Side chains at the interface of a nanobody and an ArsR family regulator

The starting design is a nanobody with this sequence: QVQLQESGGGLVQAGGSLRLSCAASGSISSLLGGGWYRQAPGKLRELVAAIYHSGLTKYADSVKGRFTISRDNAKNTVYLQMNSLKAEDTAVYYCNANIRIRFGFENYWGQGTQVTVSS

Its target is an ArsR family transcriptional regulator from Rhizobium: MPDQATVDRFRVHDAAHYLRNMSHQTRLRIVCVLAGGERSVGELQDALDMPQAAVSQQLAKLRSGGIVTERRTGRQVYYRVIHSETIDLLQMLSGMFPAGDRGRS

Predicted complex (target, then binder):
Amino acid sequence: MPDQATVDRFRVHDAAHYLRNMSHQTRLRIVCVLAGGERSVGELQDALDMPQAAVSQQLAKLRSGGIVTERRTGRQVYYRVIHSETIDLLQMLSGMFPAGDRGRS
Amino acid sequence: QVQLQESGGGLVQAGGSLRLSCAASGSISSLLGGGWYRQAPGKLRELVAAIYHSGLTKYADSVKGRFTISRDNAKNTVYLQMNSLKAEDTAVYYCNANIRIRFGFENYWGQGTQVTVSS
Repeated sequence: MPDQATVDRFRVHDAAHYLRNMSHQTRLRIVCVLAGGERSVGELQDALDMPQAAVSQQLAKLRSGGIVTERRTGRQVYYRVIHSETIDLLQMLSGMFPAGDRGRS
Repeated sequence: QVQLQESGGGLVQAGGSLRLSCAASGSISSLLGGGWYRQAPGKLRELVAAIYHSGLTKYADSVKGRFTISRDNAKNTVYLQMNSLKAEDTAVYYCNANIRIRFGFENYWGQGTQVTVSS
């Protein structure tokens, strides 16, 4: 099986850190919202029905983990997912854990 | 509300071709990616092909070289071109789409379309 060789051929420590910073329900929801494009903190608050401080705290963890980055445009701060492959990962997870649990396993 | 409409299934002879379409409609911002899964009687649903947001594609080993997944983001549609069809390709094919909506990233399934390959 090639899986073990594949694991040995990339930076496992960095990948583990990345995954650790994503492994939280709220942070996954934030990344899901950002999957379709940049959002301001206000837009994330609305999408998640969460107070600004809570959203900002989770964004700081995602930024520290190298998952999201920010861009300033005048008075607005927008967040985006750094790697398009993160969105691919979410898509794979959605196939593994489909909504509505009438899934065909 | 988002709805997926599958089309293009049916009866075809072995060696023939079919093109499946899966069009997303409703309250959507964009199609992020999608895939096709299939389930034959008595078997588990399996991934046939996926196309991801980045453009990466993935295929089941059994269909590589015969099937091609593609998308048209302007039409919010995912396609599966199925060539050189075999009897073992007979199954109900389900579209799966990942869609950005107002409050996030949502995964939706179609109702399924029958593909029957006669020998």

All structures and binding effects here come from computation, and none from experiment. Numbering is sequential along each chain, with no antibody scheme, and residues belong to the nanobody unless marked as the target's.

The nanobody sits against a largely helical surface. In CDR2, Tyr52, His53 and Ser54 gather around target Asp88. In CDR3, Asn98 and Phe105 lie against target Gln91, while Arg100 reaches target Gly36. Each candidate is made from, and compared with, the best design so far, called the parent.

Does Tyr52→Glu impair predicted binding? Yes, it does. Tyr52 packs against target Asp88, Gln91 and Met92, whereas the candidate has no reliable placement. Losing the ring and bringing a negative charge near an aspartate could both contribute.

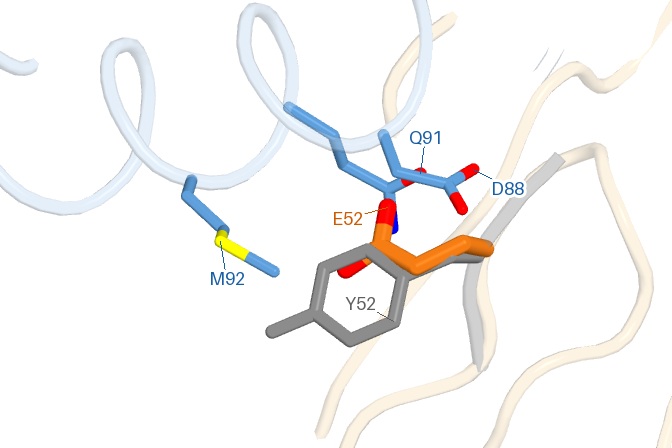
Tyr52→Glu is overlaid on the parent's pose by target Asp88, Gln91 and Met92, with the old side chain gray, the new one orange and target residues blue. These views use one predicted model apiece and draw its polar contacts as dashes; the description keeps to bonds found in a majority of the models.

Do Ile51→Glu and Gly104→Ser weaken or strengthen the modelled grip? They weaken it. In the parent, the backbone of Ile51 hydrogen-bonds to target Gln91, and Gly104 in CDR3 grazes target Cys32 and Val33. The candidate cannot be positioned with confidence, and either swap could be responsible.

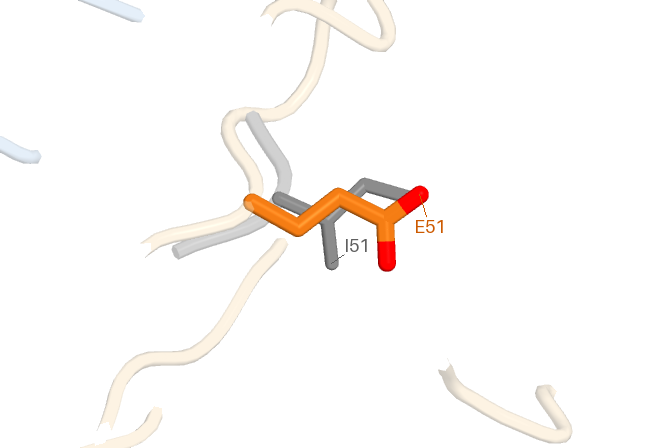
Ile51→Glu is shown with no target residue near enough to draw.

What is the predicted consequence of Ile51→Ser with Phe105→Trp? Probably stronger engagement, and this becomes the parent. Ser51 keeps the backbone bond to target Gln91. Trp105 retains the phenylalanine's packing on target Cys32, Leu90 and Gln91, adds target Ala35, and forms a backbone-to-backbone hydrogen bond with that cysteine. Asn98 shifts its hydrogen bond from target Ser94 to target Gln91, which also gains a bond from the Gly34 backbone. The larger ring plausibly fills the site better, though its effect cannot be separated from the serine's.

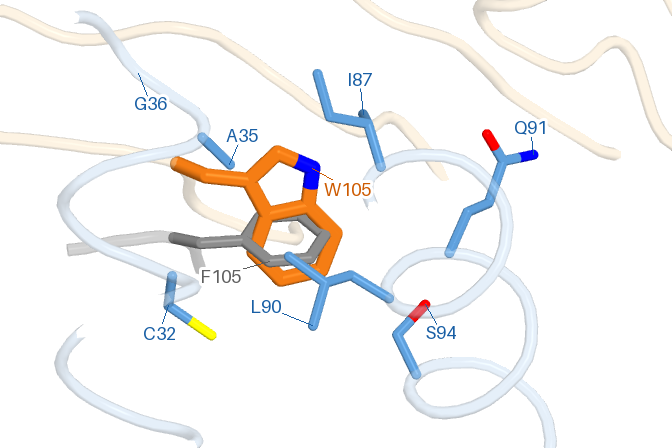
Phe105→Trp is shown among target Cys32, Ala35, Leu90 and Gln91.

Is the candidate with Phe103→Asp and Asn107→Ser predicted to bind more strongly? Yes, and both CDR3 swaps carry forward. Position 103 only brushes target Val33 and Arg39, before and after. Ser107 keeps the asparagine's hydrogen bond to target Ser94 but loses its packing there. An acid might suit the arginine's neighborhood, but no salt bridge appears, and the contacts leave the gain unexplained.

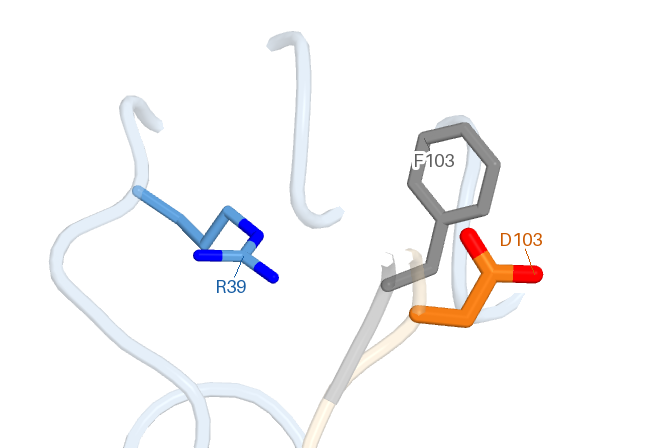
Phe103→Asp is shown near target Arg39.

Which way does computed affinity move with Tyr52→Asn and Asn98→Thr? Sharply downward. The pair removes the tyrosine ring and the amide that hydrogen-bonds to target Gln91, and no dependable pose remains. Both original residues pack on that glutamine, so it may lose support from two sides.

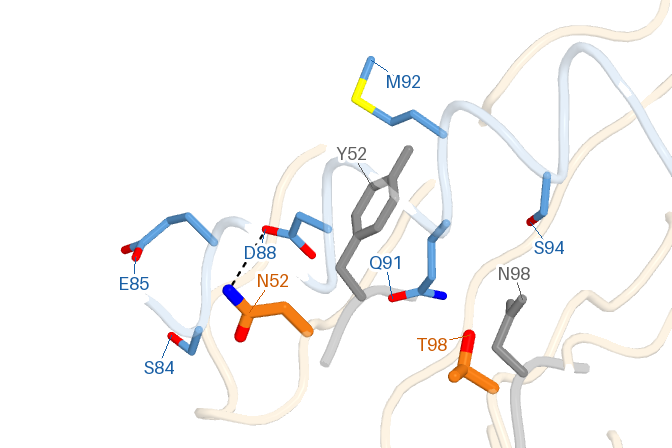
Tyr52→Asn and Asn98→Thr are shown with target Asp88, Gln91, Met92 and Ser94.

Do Gly33→Asn and Trp105→Leu impair binding in the model? Yes, severely. Gly33 in CDR1 lightly touches target Gln91, while Trp105 spans a patch from target Cys32 to Ser94. The candidate's placement is uncertain. Leucine may cover too little of that patch, or asparagine may crowd a place that glycine fits.

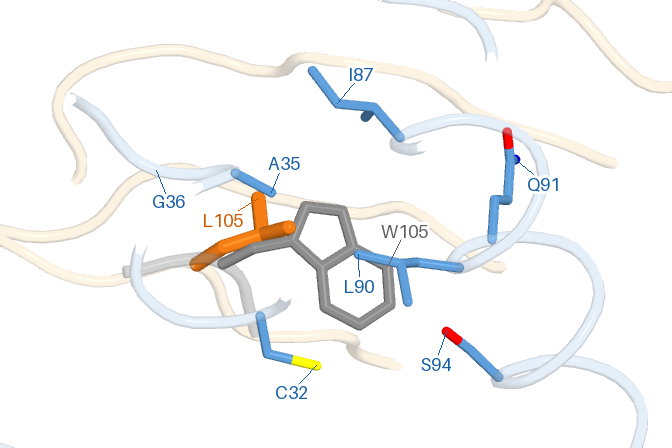
Trp105→Leu is shown among target Cys32, Ala35, Leu90, Gln91 and Ser94.

Is the grip expected to loosen or tighten with Gly35→Arg and Asn98→Arg? It loosens greatly. Gly35 skims target Gln91 and Asn98 bonds to it, but with the arginines no convincing arrangement emerges. Two long, charged side chains may be more than this space can hold.

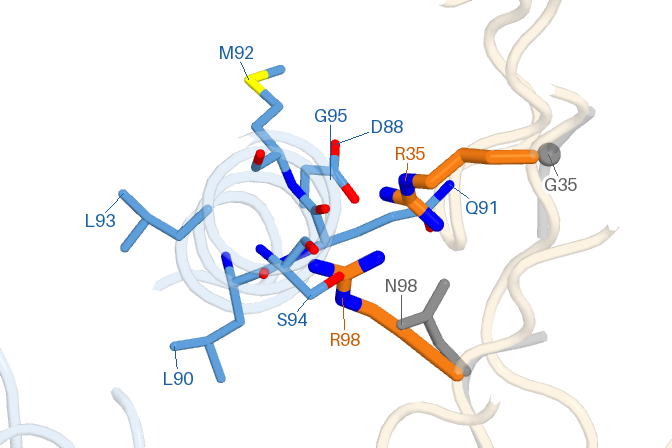
Gly35→Arg and Asn98→Arg are overlaid on the parent's pose beside target Asp88 and Leu90 through Gly95.

What does the model predict for target engagement after Leu32→Ala? Probably stronger engagement, making this the new parent. In CDR1, Leu32 makes only glancing contact with target Ala35, and Ala32 does the same with target Gln91. Elsewhere, His53 gains packing on target Ser84, and Arg100 moves its hydrogen bond from the backbone of target Gly36 to that of target Ala35. Trimming the leucine may let neighboring loops settle.

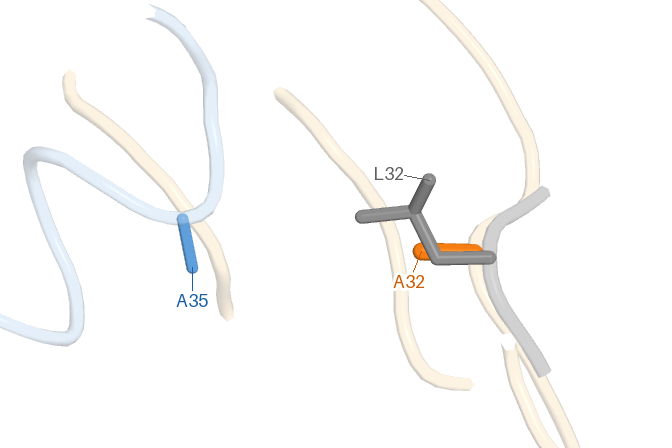
Leu32→Ala is shown beside target Ala35.

Is the candidate with Arg100→His and Gly104→Ala predicted to bind more strongly? No, it appears to bind more weakly. His100 keeps the arginine's bond to the backbone of target Ala35 and adds packing there. Ala104 packs on target Val33, which glycine only grazed, while His53 loses target Ser84. Closer contact in CDR3 may come at the expense of the fit elsewhere, though neither swap is isolated.

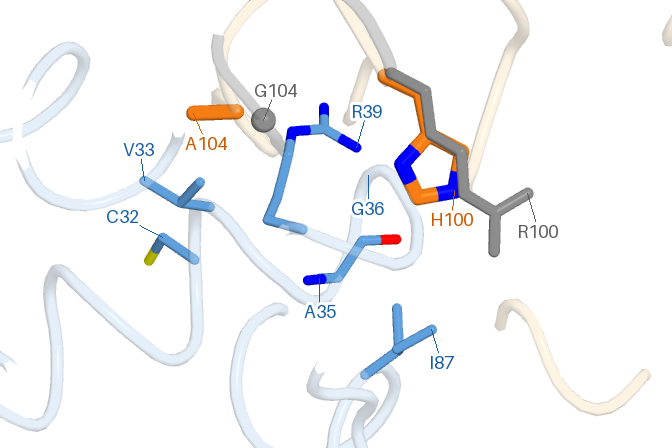
Arg100→His and Gly104→Ala are shown with target Val33, Ala35, Gly36 and Arg39.

In which direction do Asn98→Arg and Ser107→Trp take predicted affinity? Steeply downward. Small polar residues that hydrogen-bond to target Gln91 and Ser94, respectively, give way to bulky ones, and the model finds no trustworthy pose. Crowding is plausible, but arginine at 98 again comes with a second swap, so its share is unknown.

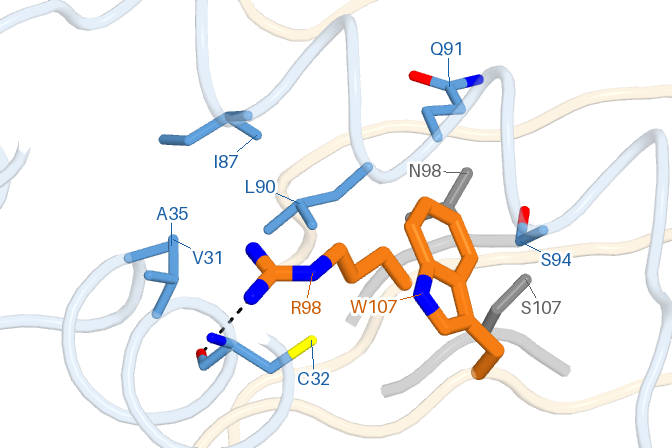
Asn98→Arg and Ser107→Trp are shown near target Leu90, Gln91 and Ser94.

Does Asn98→Ser impair modelled binding? No, binding is left about the same, and the parent stays. Serine gives up the asparagine's hydrogen bond and packing, hardly reaching target Gln91. Those contacts therefore seem dispensable, which suggests that the earlier losses involving position 98 arose from the shape or charge introduced, or from the accompanying swaps.

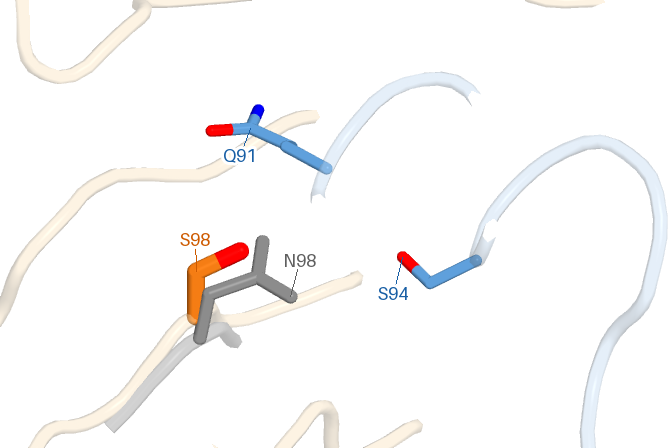
Asn98→Ser is shown with target Gln91 and Ser94.

Do Tyr52→Asn and Arg100→His strengthen or weaken the predicted grip? They weaken it greatly. Asn52 hydrogen-bonds to target Asp88 but lacks the tyrosine's packing on target Gln91 and Met92. Ser54 loses both its bonds to the aspartate, and His53 exchanges its backbone bond there for a side-chain one. His100 still packs on target Gly36 but has no bond to target Ala35. The disruption in CDR2 suggests that the ring helps seat the loop, although the histidine swap may contribute.

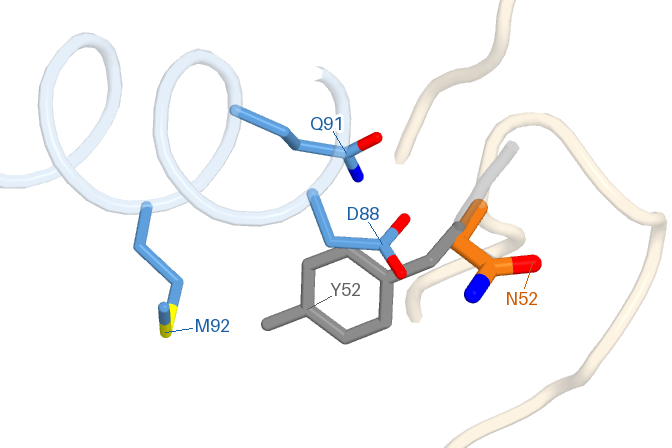
Tyr52→Asn is shown with target Asp88, Gln91 and Met92.

What consequence is expected from Gly34→Ser? Probably weaker engagement. This CDR1 position keeps its backbone bond to target Gln91, and Asn98 even gains a bond to target Ser94. The contacts do not account for the loss; the backbone may need glycine's flexibility or small size.

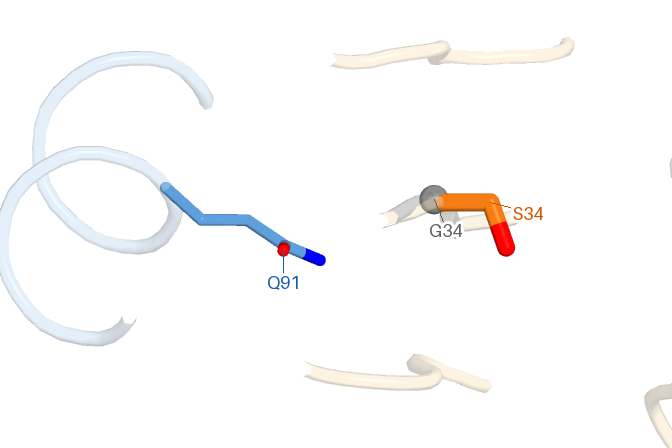
Gly34→Ser is shown next to target Gln91.

Does the model bind the target more strongly with Gly34→Arg and Ser54→Asp? No, predicted binding is far weaker. In the parent, Gly34 bonds to target Gln91, and Ser54 bonds to target Asp88 through both backbone and side chain. The candidate has no credible placement. Bulk at 34 and repulsion between the two aspartates are both reasonable suspects.

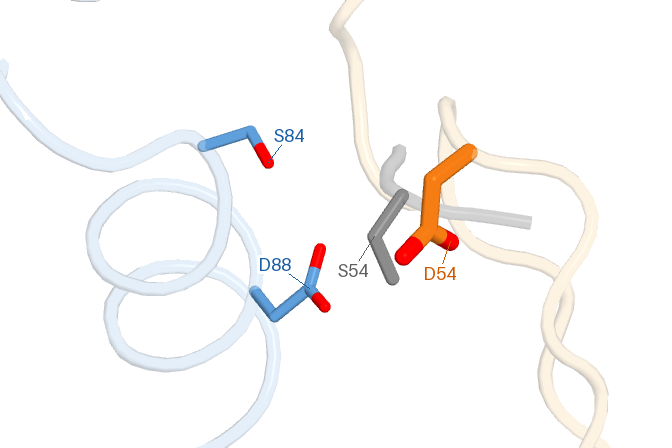
Ser54→Asp is overlaid on the parent's pose near target Ser84 and Asp88.

Where does computed affinity go with Gly104→Val? Far downward. Glycine lightly touches target Cys32, Val33, Gly36 and Arg39. Valine packs on target Val33, and Asp103 gains packing and a backbone bond with target Arg39, so the added contacts do not explain the drop. A branched side chain may strain the loop beside Trp105, which would fit the losses seen when serine or alanine at 104 accompanied other swaps.

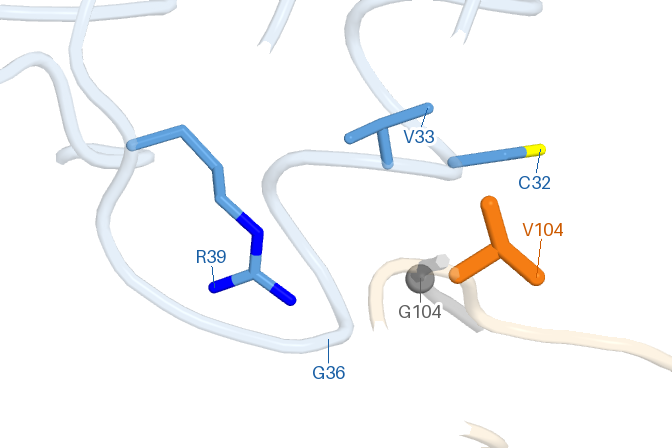
Gly104→Val is shown with target Cys32, Val33, Gly36 and Arg39.

Does Tyr52→Gly impair the expected binding? Yes, heavily. Glycine has no side chain to lay across target Asp88, Gln91 and Met92, and the pose becomes unreliable. Since no charge is introduced, the ring's packing itself appears to matter, consistent with the glutamate and asparagine candidates.

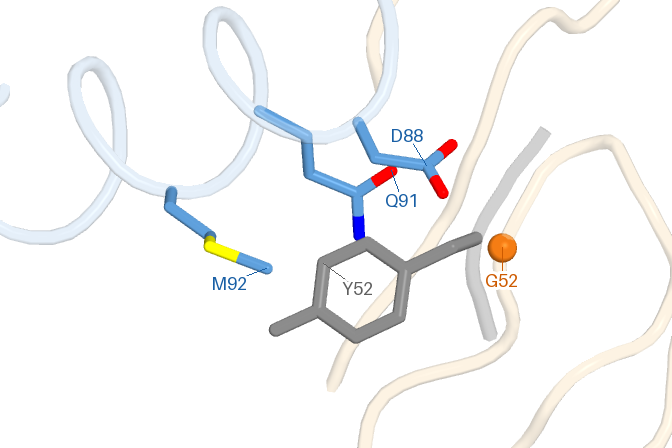
Tyr52→Gly is overlaid on the parent's pose by target Asp88, Gln91 and Met92.

The best design overall carries Leu32→Ala, Ile51→Ser, Phe103→Asp, Phe105→Trp and Asn107→Ser. It is predicted to bind far better than the start, with moderate confidence in its interface. Its sequence is: QVQLQESGGGLVQAGGSLRLSCAASGSISSLAGGGWYRQAPGKLRELVAASYHSGLTKYADSVKGRFTISRDNAKNTVYLQMNSLKAEDTAVYYCNANIRIRDGWESYWGQGTQVTVSS

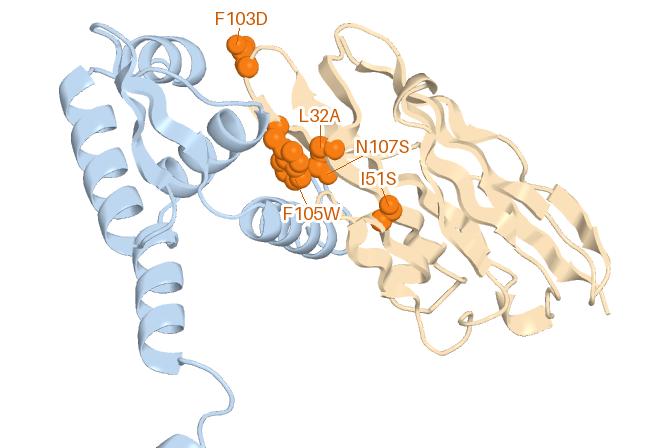
The final complex is shown with the target pale blue, the nanobody pale orange and the changed side chains as orange spheres.

The predictions favor a binder that surrounds target Gln91 with packing and backbone hydrogen bonds. They favor tyrosine at 52, across target Asp88, Gln91 and Met92, with His53 and a small, neutral Ser54 bonding to the aspartate. They also favor a large aromatic at 105 against target Cys32, Ala35 and Leu90, although tryptophan's gain came together with Ser51. Arg100 supplies a bond to the target backbone at the edge of that patch.

Around these anchors, the predictions favor small residues: alanine at 32, glycine at 34 and 104, asparagine or serine at 98, and serine at 107 facing target Ser94. They argue against removing the ring at 52 or adding side chains at 34 and 104, even where new contacts appear. Less certainly, since the evidence comes mostly from paired swaps, they disfavor acids near target Asp88 and bulky additions around target Gln91.